# Side-chain replacements in a minibinder against a dehydratase

The target was a dehydratase from Pseudomonadota.

Target sequence: MAEAIQIIRTLTQEDFDRFAAISGDDNPIHVDPAFASRARFGTTVAHGMFLYSILEGLAEQIMGDAGIAQTALMFPAPARLGDEIAFAGREENPDLLELTARRTSDGETVCKLTLVLDKRS

Starting binder sequence: MKLKIEFKDGSYEEMRKVFRNAFRLVDNGYDPEAMKEINKILSNPEIAKIIRKMHREIAKKLYGIDV

In silico complex, binder last:
Amino acid sequence: MAEAIQIIRTLTQEDFDRFAAISGDDNPIHVDPAFASRARFGTTVAHGMFLYSILEGLAEQIMGDAGIAQTALMFPAPARLGDEIAFAGREENPDLLELTARRTSDGETVCKLTLVLDKRS
Amino acid sequence: MKLKIEFKDGSYEEMRKVFRNAFRLVDNGYDPEAMKEINKILSNPEIAKIIRKMHREIAKKLYGIDV
């Protein structure tokens, strides 16, 4: 099993605050530590869109000009402040690209993006 | 921060808002219907192309990945 590209990033509150400013999504679970400490997850968490955007960036590096026929996106678990996340993509076969964001401490998947590629050749 | 984006087609801005709002519901850990809506939006090739471009630009700004 070969992973073509990998990025490892430890999530910071600055990451969340900058993404909130760019996206316009300032939900307090991402940007208000006091609120988040009392909420469901116990700490601020990454926007799903933040994780998705990183996986899409990797997808383009791997797939080049290929068209996308189908997209599936999942968020199996939250990514919390301070988590170290490995973002990786793998071509399962010529038609299928699977990208994951996985917490390195316990292997938990926090985002999964599956792309069915559109064959043009 | 004040952003001014010139739009040639108002439908892009409306679609961006729908996509963002669906993510807010998913991030609250609430709504399987919101995940279905996100995946439905991404199944439209023309819309997905725009969303991918926007998120690629965000990724470059946030962490400097050349894509």

All structures and binding effects here were computed rather than measured, so they may be mistaken.

## R24Y+D27T+Y63W

This variant was predicted to perform worse than the starting design, which remained the template. Binder R24 had only grazed target D25 and N27, but binder D27 had hydrogen-bonded to target H30 and the G48 backbone. Binder Y63 had rested against target R9 and I54, bonding to the I54 backbone. The variant could not be placed reliably, and no single replacement could be blamed.

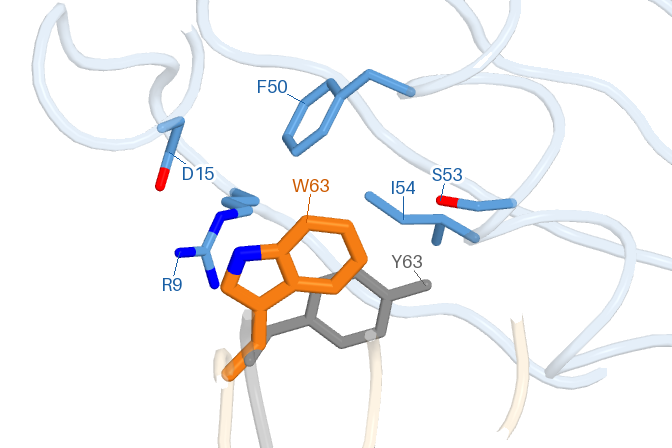
Binder Y63W, with the old side chain in gray, the new one in orange, and target residues including R9, F50 and I54 in blue. The close-ups each come from a single predicted structure, whose polar contacts are dashed; the text follows the consensus of the predictions, so the two can differ.

## L62E

With L62E, binding would probably be severely compromised. Binder L62, on helix 3, had nestled against target R18, I22 and F50. No dependable pose emerged for glutamate, but burying a carboxylate beside I22 and F50 plausibly cost more than pairing with R18 could repay.

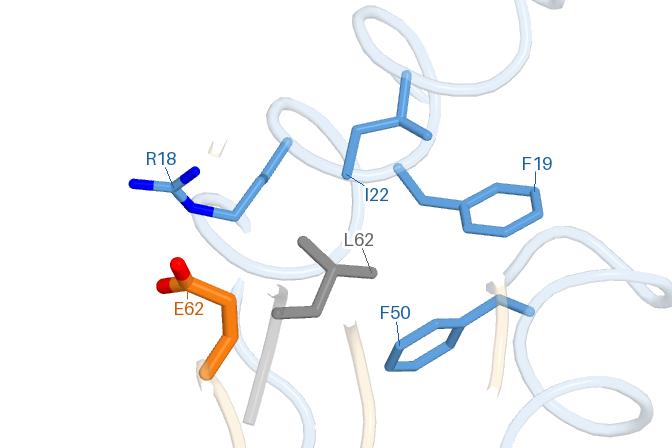
Binder L62E beside target R18, F19, I22 and F50.

## R20Y+R52T+I58L

These replacements were together about neutral for predicted affinity and were not kept. Binder Y20 lay against target S23 and M49, where arginine had met D25. Binder T52 still reached target E56, while L58 kept target F19 but lost I22. Elsewhere, binder F23 picked up target Y52 and binder Y63 bonded to target S53, so gains and losses may have cancelled.

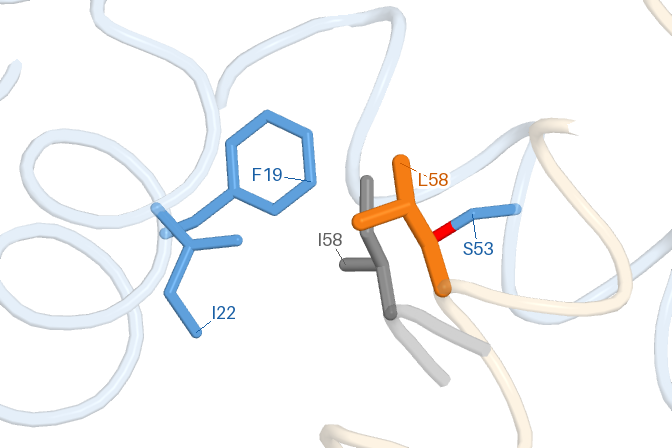
Binder I58L with target F19, I22 and S53.

## H55D

Against the target, H55D was predicted to do worse than the template. Binder H55, on helix 3, had sat against target M49, Y52 and S53. The variant's placement was uncertain, but a short, charged aspartate would presumably cover that partly hydrophobic surface less well than a ring.

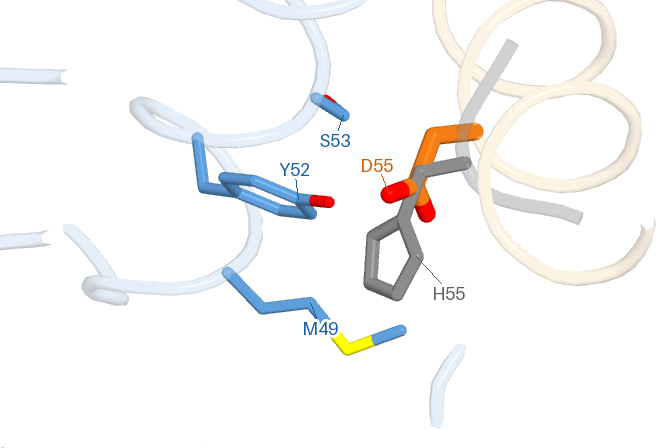
Binder H55D near target M49, Y52 and S53.

## L62V

Making L62V would probably weaken binding. Valine kept binder position 62 hydrophobic, but it is shorter than leucine and less comfortable in a helix. It may have fallen short of target I22 and F50, although there was no trustworthy pose to confirm that.

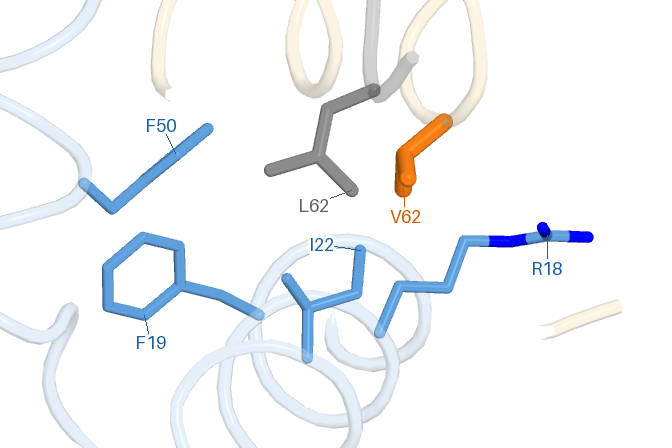
Binder L62V with target R18, F19, I22 and F50.

## K61L

The K61L replacement reduced predicted affinity. Binder K61, on helix 3, had only brushed target R18, and the leucine variant found no clear binding position. So faint a contact did not explain the loss.

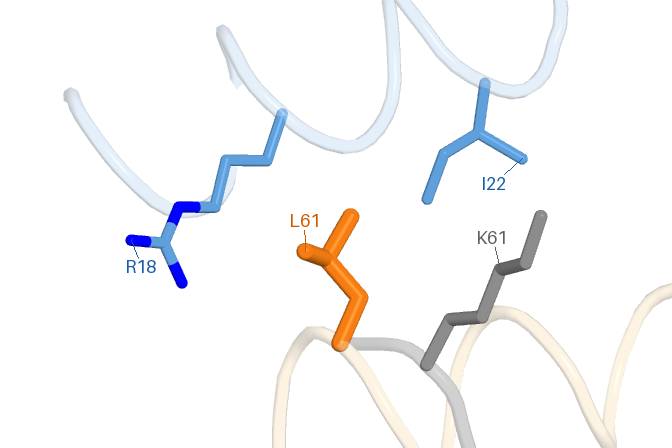
Binder K61L next to target R18 and I22.

## D27E

The D27E variant fell behind the template in predicted binding. Binder D27, on helix 1, had bonded to target H30 and the G48 backbone while sitting near the like charge of target D25. Glutamate kept that charge and added a methylene, which may have spoiled the bonding geometry without relieving the repulsion. Its own contacts could not be assigned.

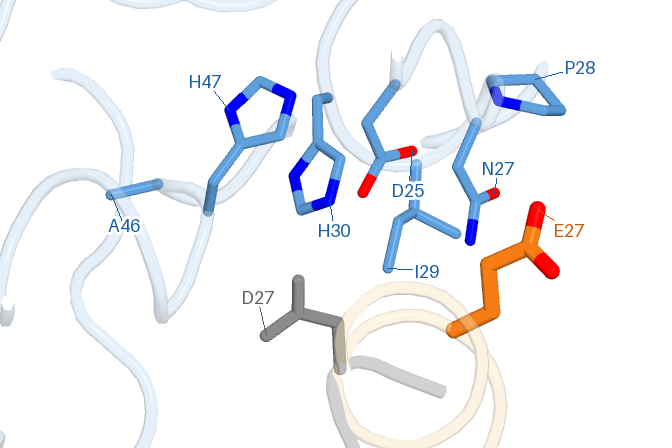
Binder D27E laid onto the template's pose, near target D25, N27, H30 and H47.

## M35I+R56E+Y63L

If these three replacements were made, binding would likely suffer. Binder M35, on helix 2, had covered target L73 and F75, binder R56 had formed a salt bridge with target E60, and binder Y63 had met target R9 and I54. Putting an acid opposite E60 was an obvious suspect, but the variant had no reliable pose and R56E was never tried alone.

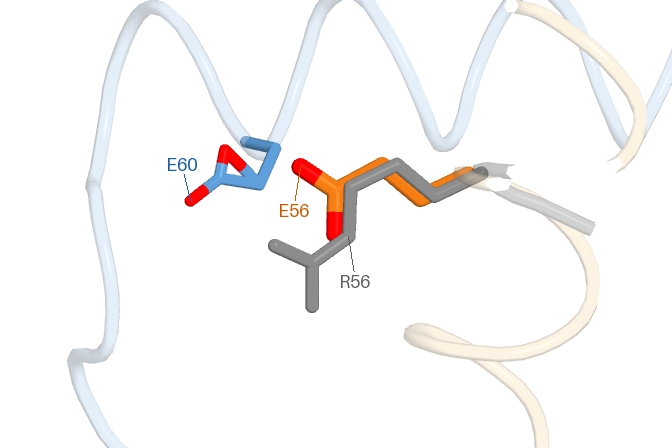
Binder R56E and target E60.

## D27S

D27S lowered the computed affinity and left the binding mode unresolved. Serine removed the binder's negative charge near target D25, so neutralizing this position was evidently not enough. It may have been too small to stand in for aspartate beside target H30 and H47.

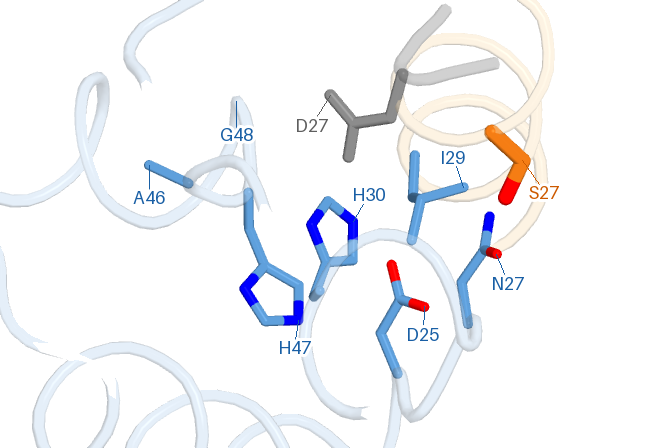
Binder D27S superimposed on the template's pose, with target D25, H30, H47 and G48.

## F23W+H55L+L62Q

This variant was predicted to perform far worse than the template. Binder F23, on helix 1, had touched target G48, M49, L73 and F75. The variant enlarged that ring, removed the H55 ring facing target Y52, and put a polar amide where L62 had met target I22 and F50. No convincing complex was modelled, and any of the three could have contributed.

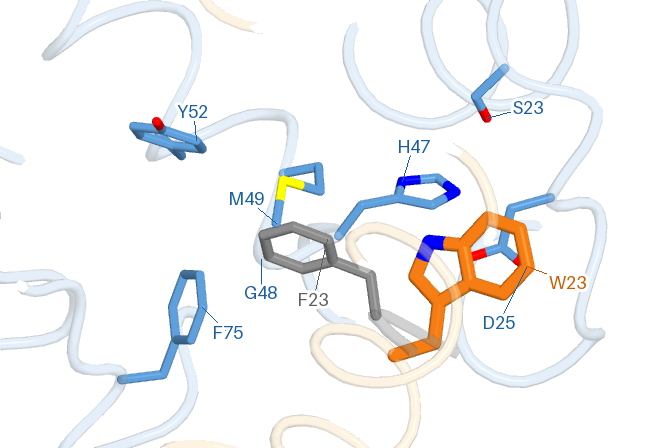
Binder F23W among target residues including G48, M49, Y52 and F75.

## F23A+R24K+H55D

With F23A+R24K+H55D, binding would probably be impaired. Alanine stripped away the binder ring that had met target M49 and F75, while R24K conserved the charge at a marginal contact. H55D had already been unfavorable alone, so this variant, whose placement was also unclear, said little about the other two replacements.

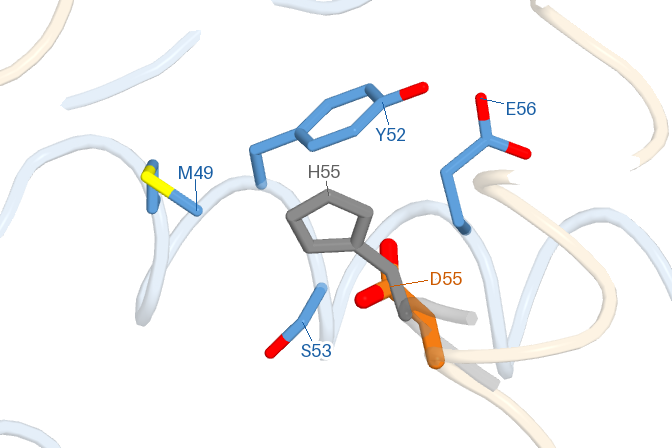
Binder H55D laid onto the template's pose, beside target M49, Y52, S53 and E56.

## M54Q

M54Q enhanced predicted affinity, and this variant became the template. Neither methionine nor glutamine at this helix 3 position held a lasting contact with the target. The changes appeared elsewhere: binder Y12 met target S23, and binder R16 bonded to the target G24 backbone. Meanwhile, binder R20, F23 and D27 lost their respective contacts with target D25, F75 and G48. The benefit was presumably indirect, perhaps through a change in how the helices settled together.

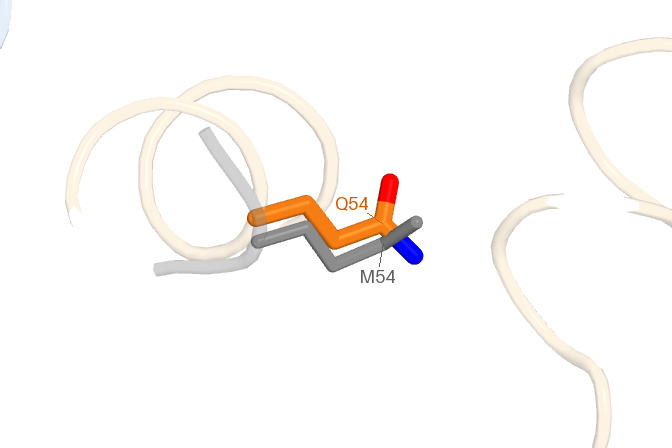
Binder M54Q, with no target residue close enough to be drawn.

## D27N

The D27N variant was predicted to outperform the M54Q template and was carried forward. Binder D27 had still bonded to target H30, at the price of sitting near target D25. Asparagine made no persistent target contact. Elsewhere, binder R52 gained a salt bridge with target E56, and binder R16 lost its bond to target G24.

Relief of charge repulsion was a plausible contributor. Since serine had been unfavorable, albeit on the earlier template, keeping aspartate's size and shape may also have mattered.

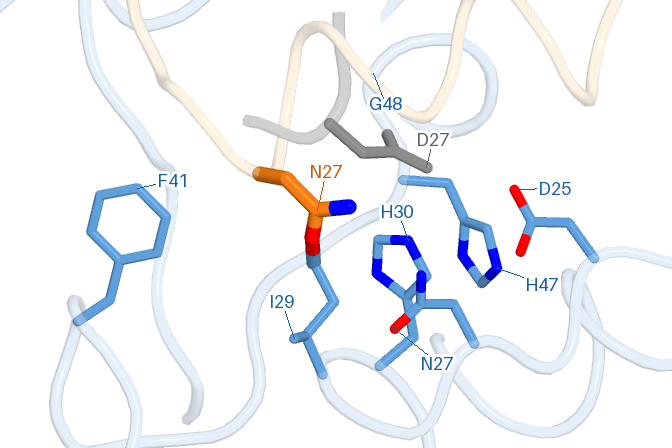
Binder D27N near target D25, N27, H30 and H47.

## H55T

Introducing H55T would probably weaken binding greatly. Binder H55 had retained its contacts with target M49, Y52 and S53, whereas the threonine variant could not be positioned with confidence. With both a charged and a neutral small residue now disfavored, loss of the ring's reach and flat surface seemed the likeliest common cause.

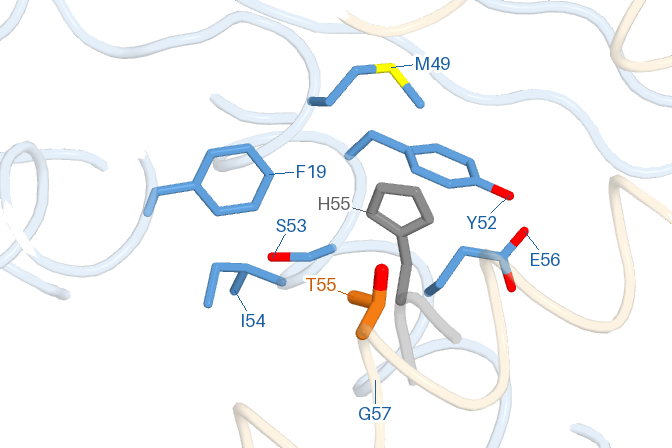
Binder H55T overlaid on the template's pose, with target F19, M49, Y52 and S53.

## Y63H

Y63H sharply reduced predicted affinity. In this template, binder Y63 had lain against target D15, F50 and I54 and hydrogen-bonded to the backbone at D15 and F19. Histidine kept only F50, probably because it could not span the same distance. New contacts from binder I38 to target L73 and F75 did not make up the difference.

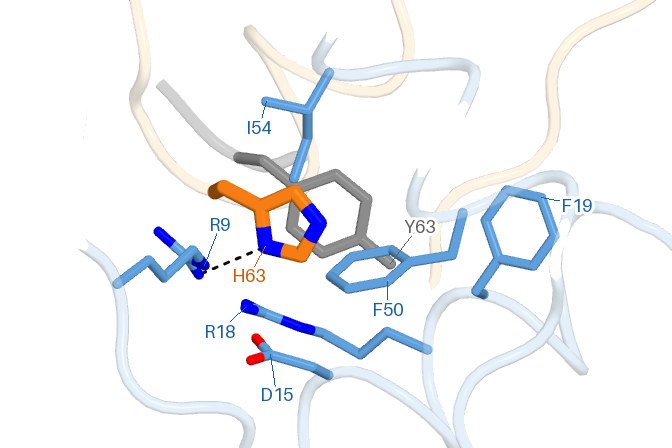
Binder Y63H with target D15, F19, F50 and I54.

## F7P+F23E+M35Q

This variant was predicted to perform far better than the template and replaced it. Binder F23, by then touching only target M49, gave way to a glutamate that hydrogen-bonded to target N27 and H30, despite the nearby charge of target D25. Binder M35 had leaned on target M74 and F75. Glutamine kept M74 and added hydrogen bonds to the backbone of L73 and F75, a job well suited to an amide.

Binder position 7, in a loop, had no stable target contact before or after. Nearby, however, binder K4 gained contacts with target S23 and G24, including a backbone-to-backbone bond with S23, while binder Y12 let go of S23. Proline may have stiffened that loop, but the gain could only be credited to the three replacements together.

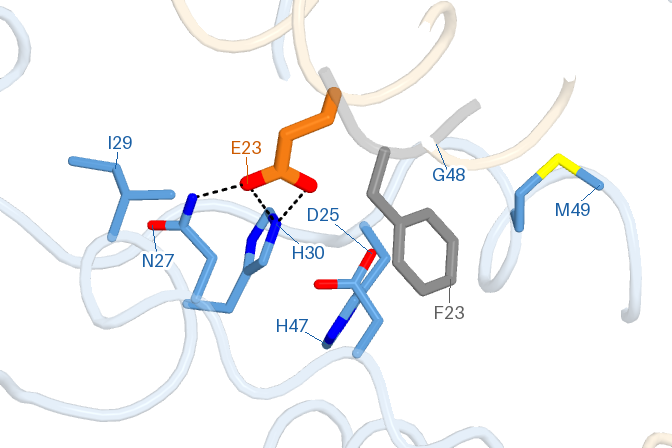
Binder F23E beside target D25, N27, H30 and M49.

## Q35H+L42M+I51V

If Q35H+L42M+I51V were made, binding would probably be badly compromised. Binder H35 kept the bond to the target F75 backbone but lost the one to L73. Binder M42 kept target T71 and traded L73 for Y52, while binder V51 still touched target Y52. Binder K4 also lost its hold on target S23 and G24, although Y63 regained target D15 and F19. A looser grip on target L73 and S23 may have explained the drop, with no one replacement isolated.

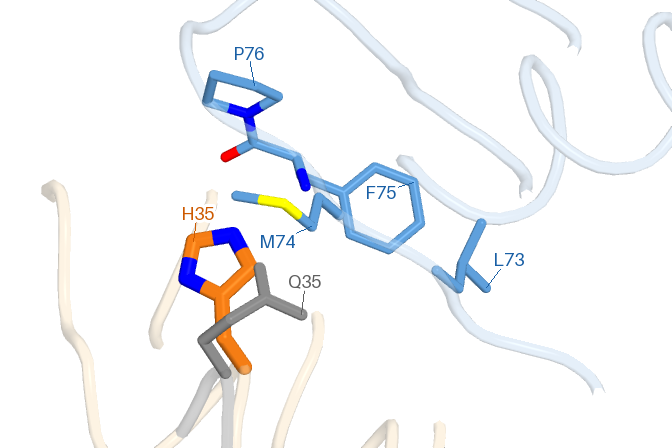
Binder Q35H alongside target L73, M74, F75 and P76.

## L42H

The L42H replacement greatly reduced computed affinity. Histidine at this helix 2 position still touched target T71 and L73, as leucine had. However, binder N39 lost its bond to the target L73 backbone, and binder E23 lost contact with target H30. The more polar, rigid ring may have fitted awkwardly enough to disturb hydrogen bonds elsewhere.

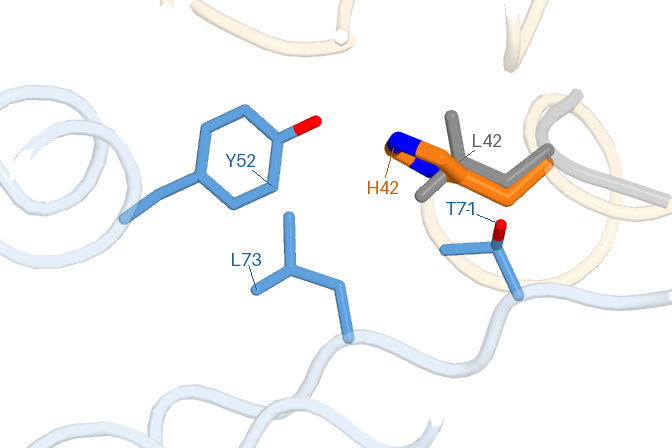
Binder L42H with target Y52, T71 and L73.

## Y63N

The Y63N variant was predicted to bind less well than the template. Here binder Y63 had rested on target F50 and I54. Asparagine kept I54 and bonded to target R9 but gave up F50, and binder V26 lost target V45. The new polar bond apparently did not compensate for the missing aromatic surface.

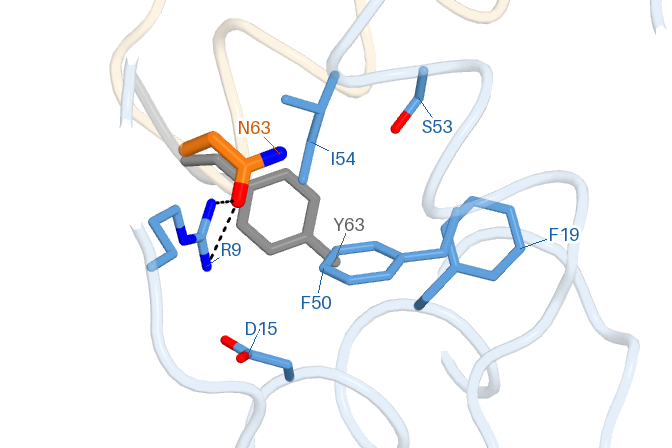
Binder Y63N near target R9, F50 and I54.

## The final design and what the predictions favored

The best design was F7P+F23E+D27N+M35Q+M54Q. It was predicted to bind far better than the starting design, and its interface was modelled with confidence.

Final binder sequence: MKLKIEPKDGSYEEMRKVFRNAERLVNNGYDPEAQKEINKILSNPEIAKIIRKQHREIAKKLYGIDV

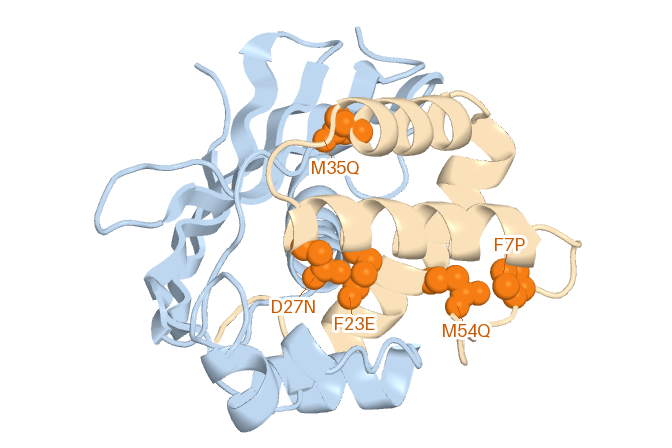
The whole final complex, with the target in pale blue, the binder in pale orange, and side chains that differ from the start as orange spheres.

On binder helix 3, the predictions favored keeping side chains large enough to cover the target's hydrophobic surface. That meant histidine at 55 against target F19, M49, Y52 and S53, leucine at 62 against target R18 and I22, and tyrosine at 63 against target F50 and I54. Beside them, binder R52, R56 and K60 supplied positive charge opposite target E56 and E60, although their individual contributions were not isolated.

On helix 2, the favored arrangement was leucine at 42 against target T71 and L73, with the amides of Q35 and N39 bonding to the target backbone around L73 and F75. On helix 1, it was E23 bonding to target N27 and H30, with a neutral asparagine at binder position 27. E23 and Q35 were supported only as a set with P7, whereas Q54 helped on its own without a steady target contact.

The predictions argued against smaller side chains at binder positions 55, 62 and 63, an acid at 62, histidine at 42, leucine at 61, and serine or glutamate at 27. Overall, they favored preserving the close packing of helices 2 and 3 while offering hydrogen-bond partners to the target's loops and exposed backbone.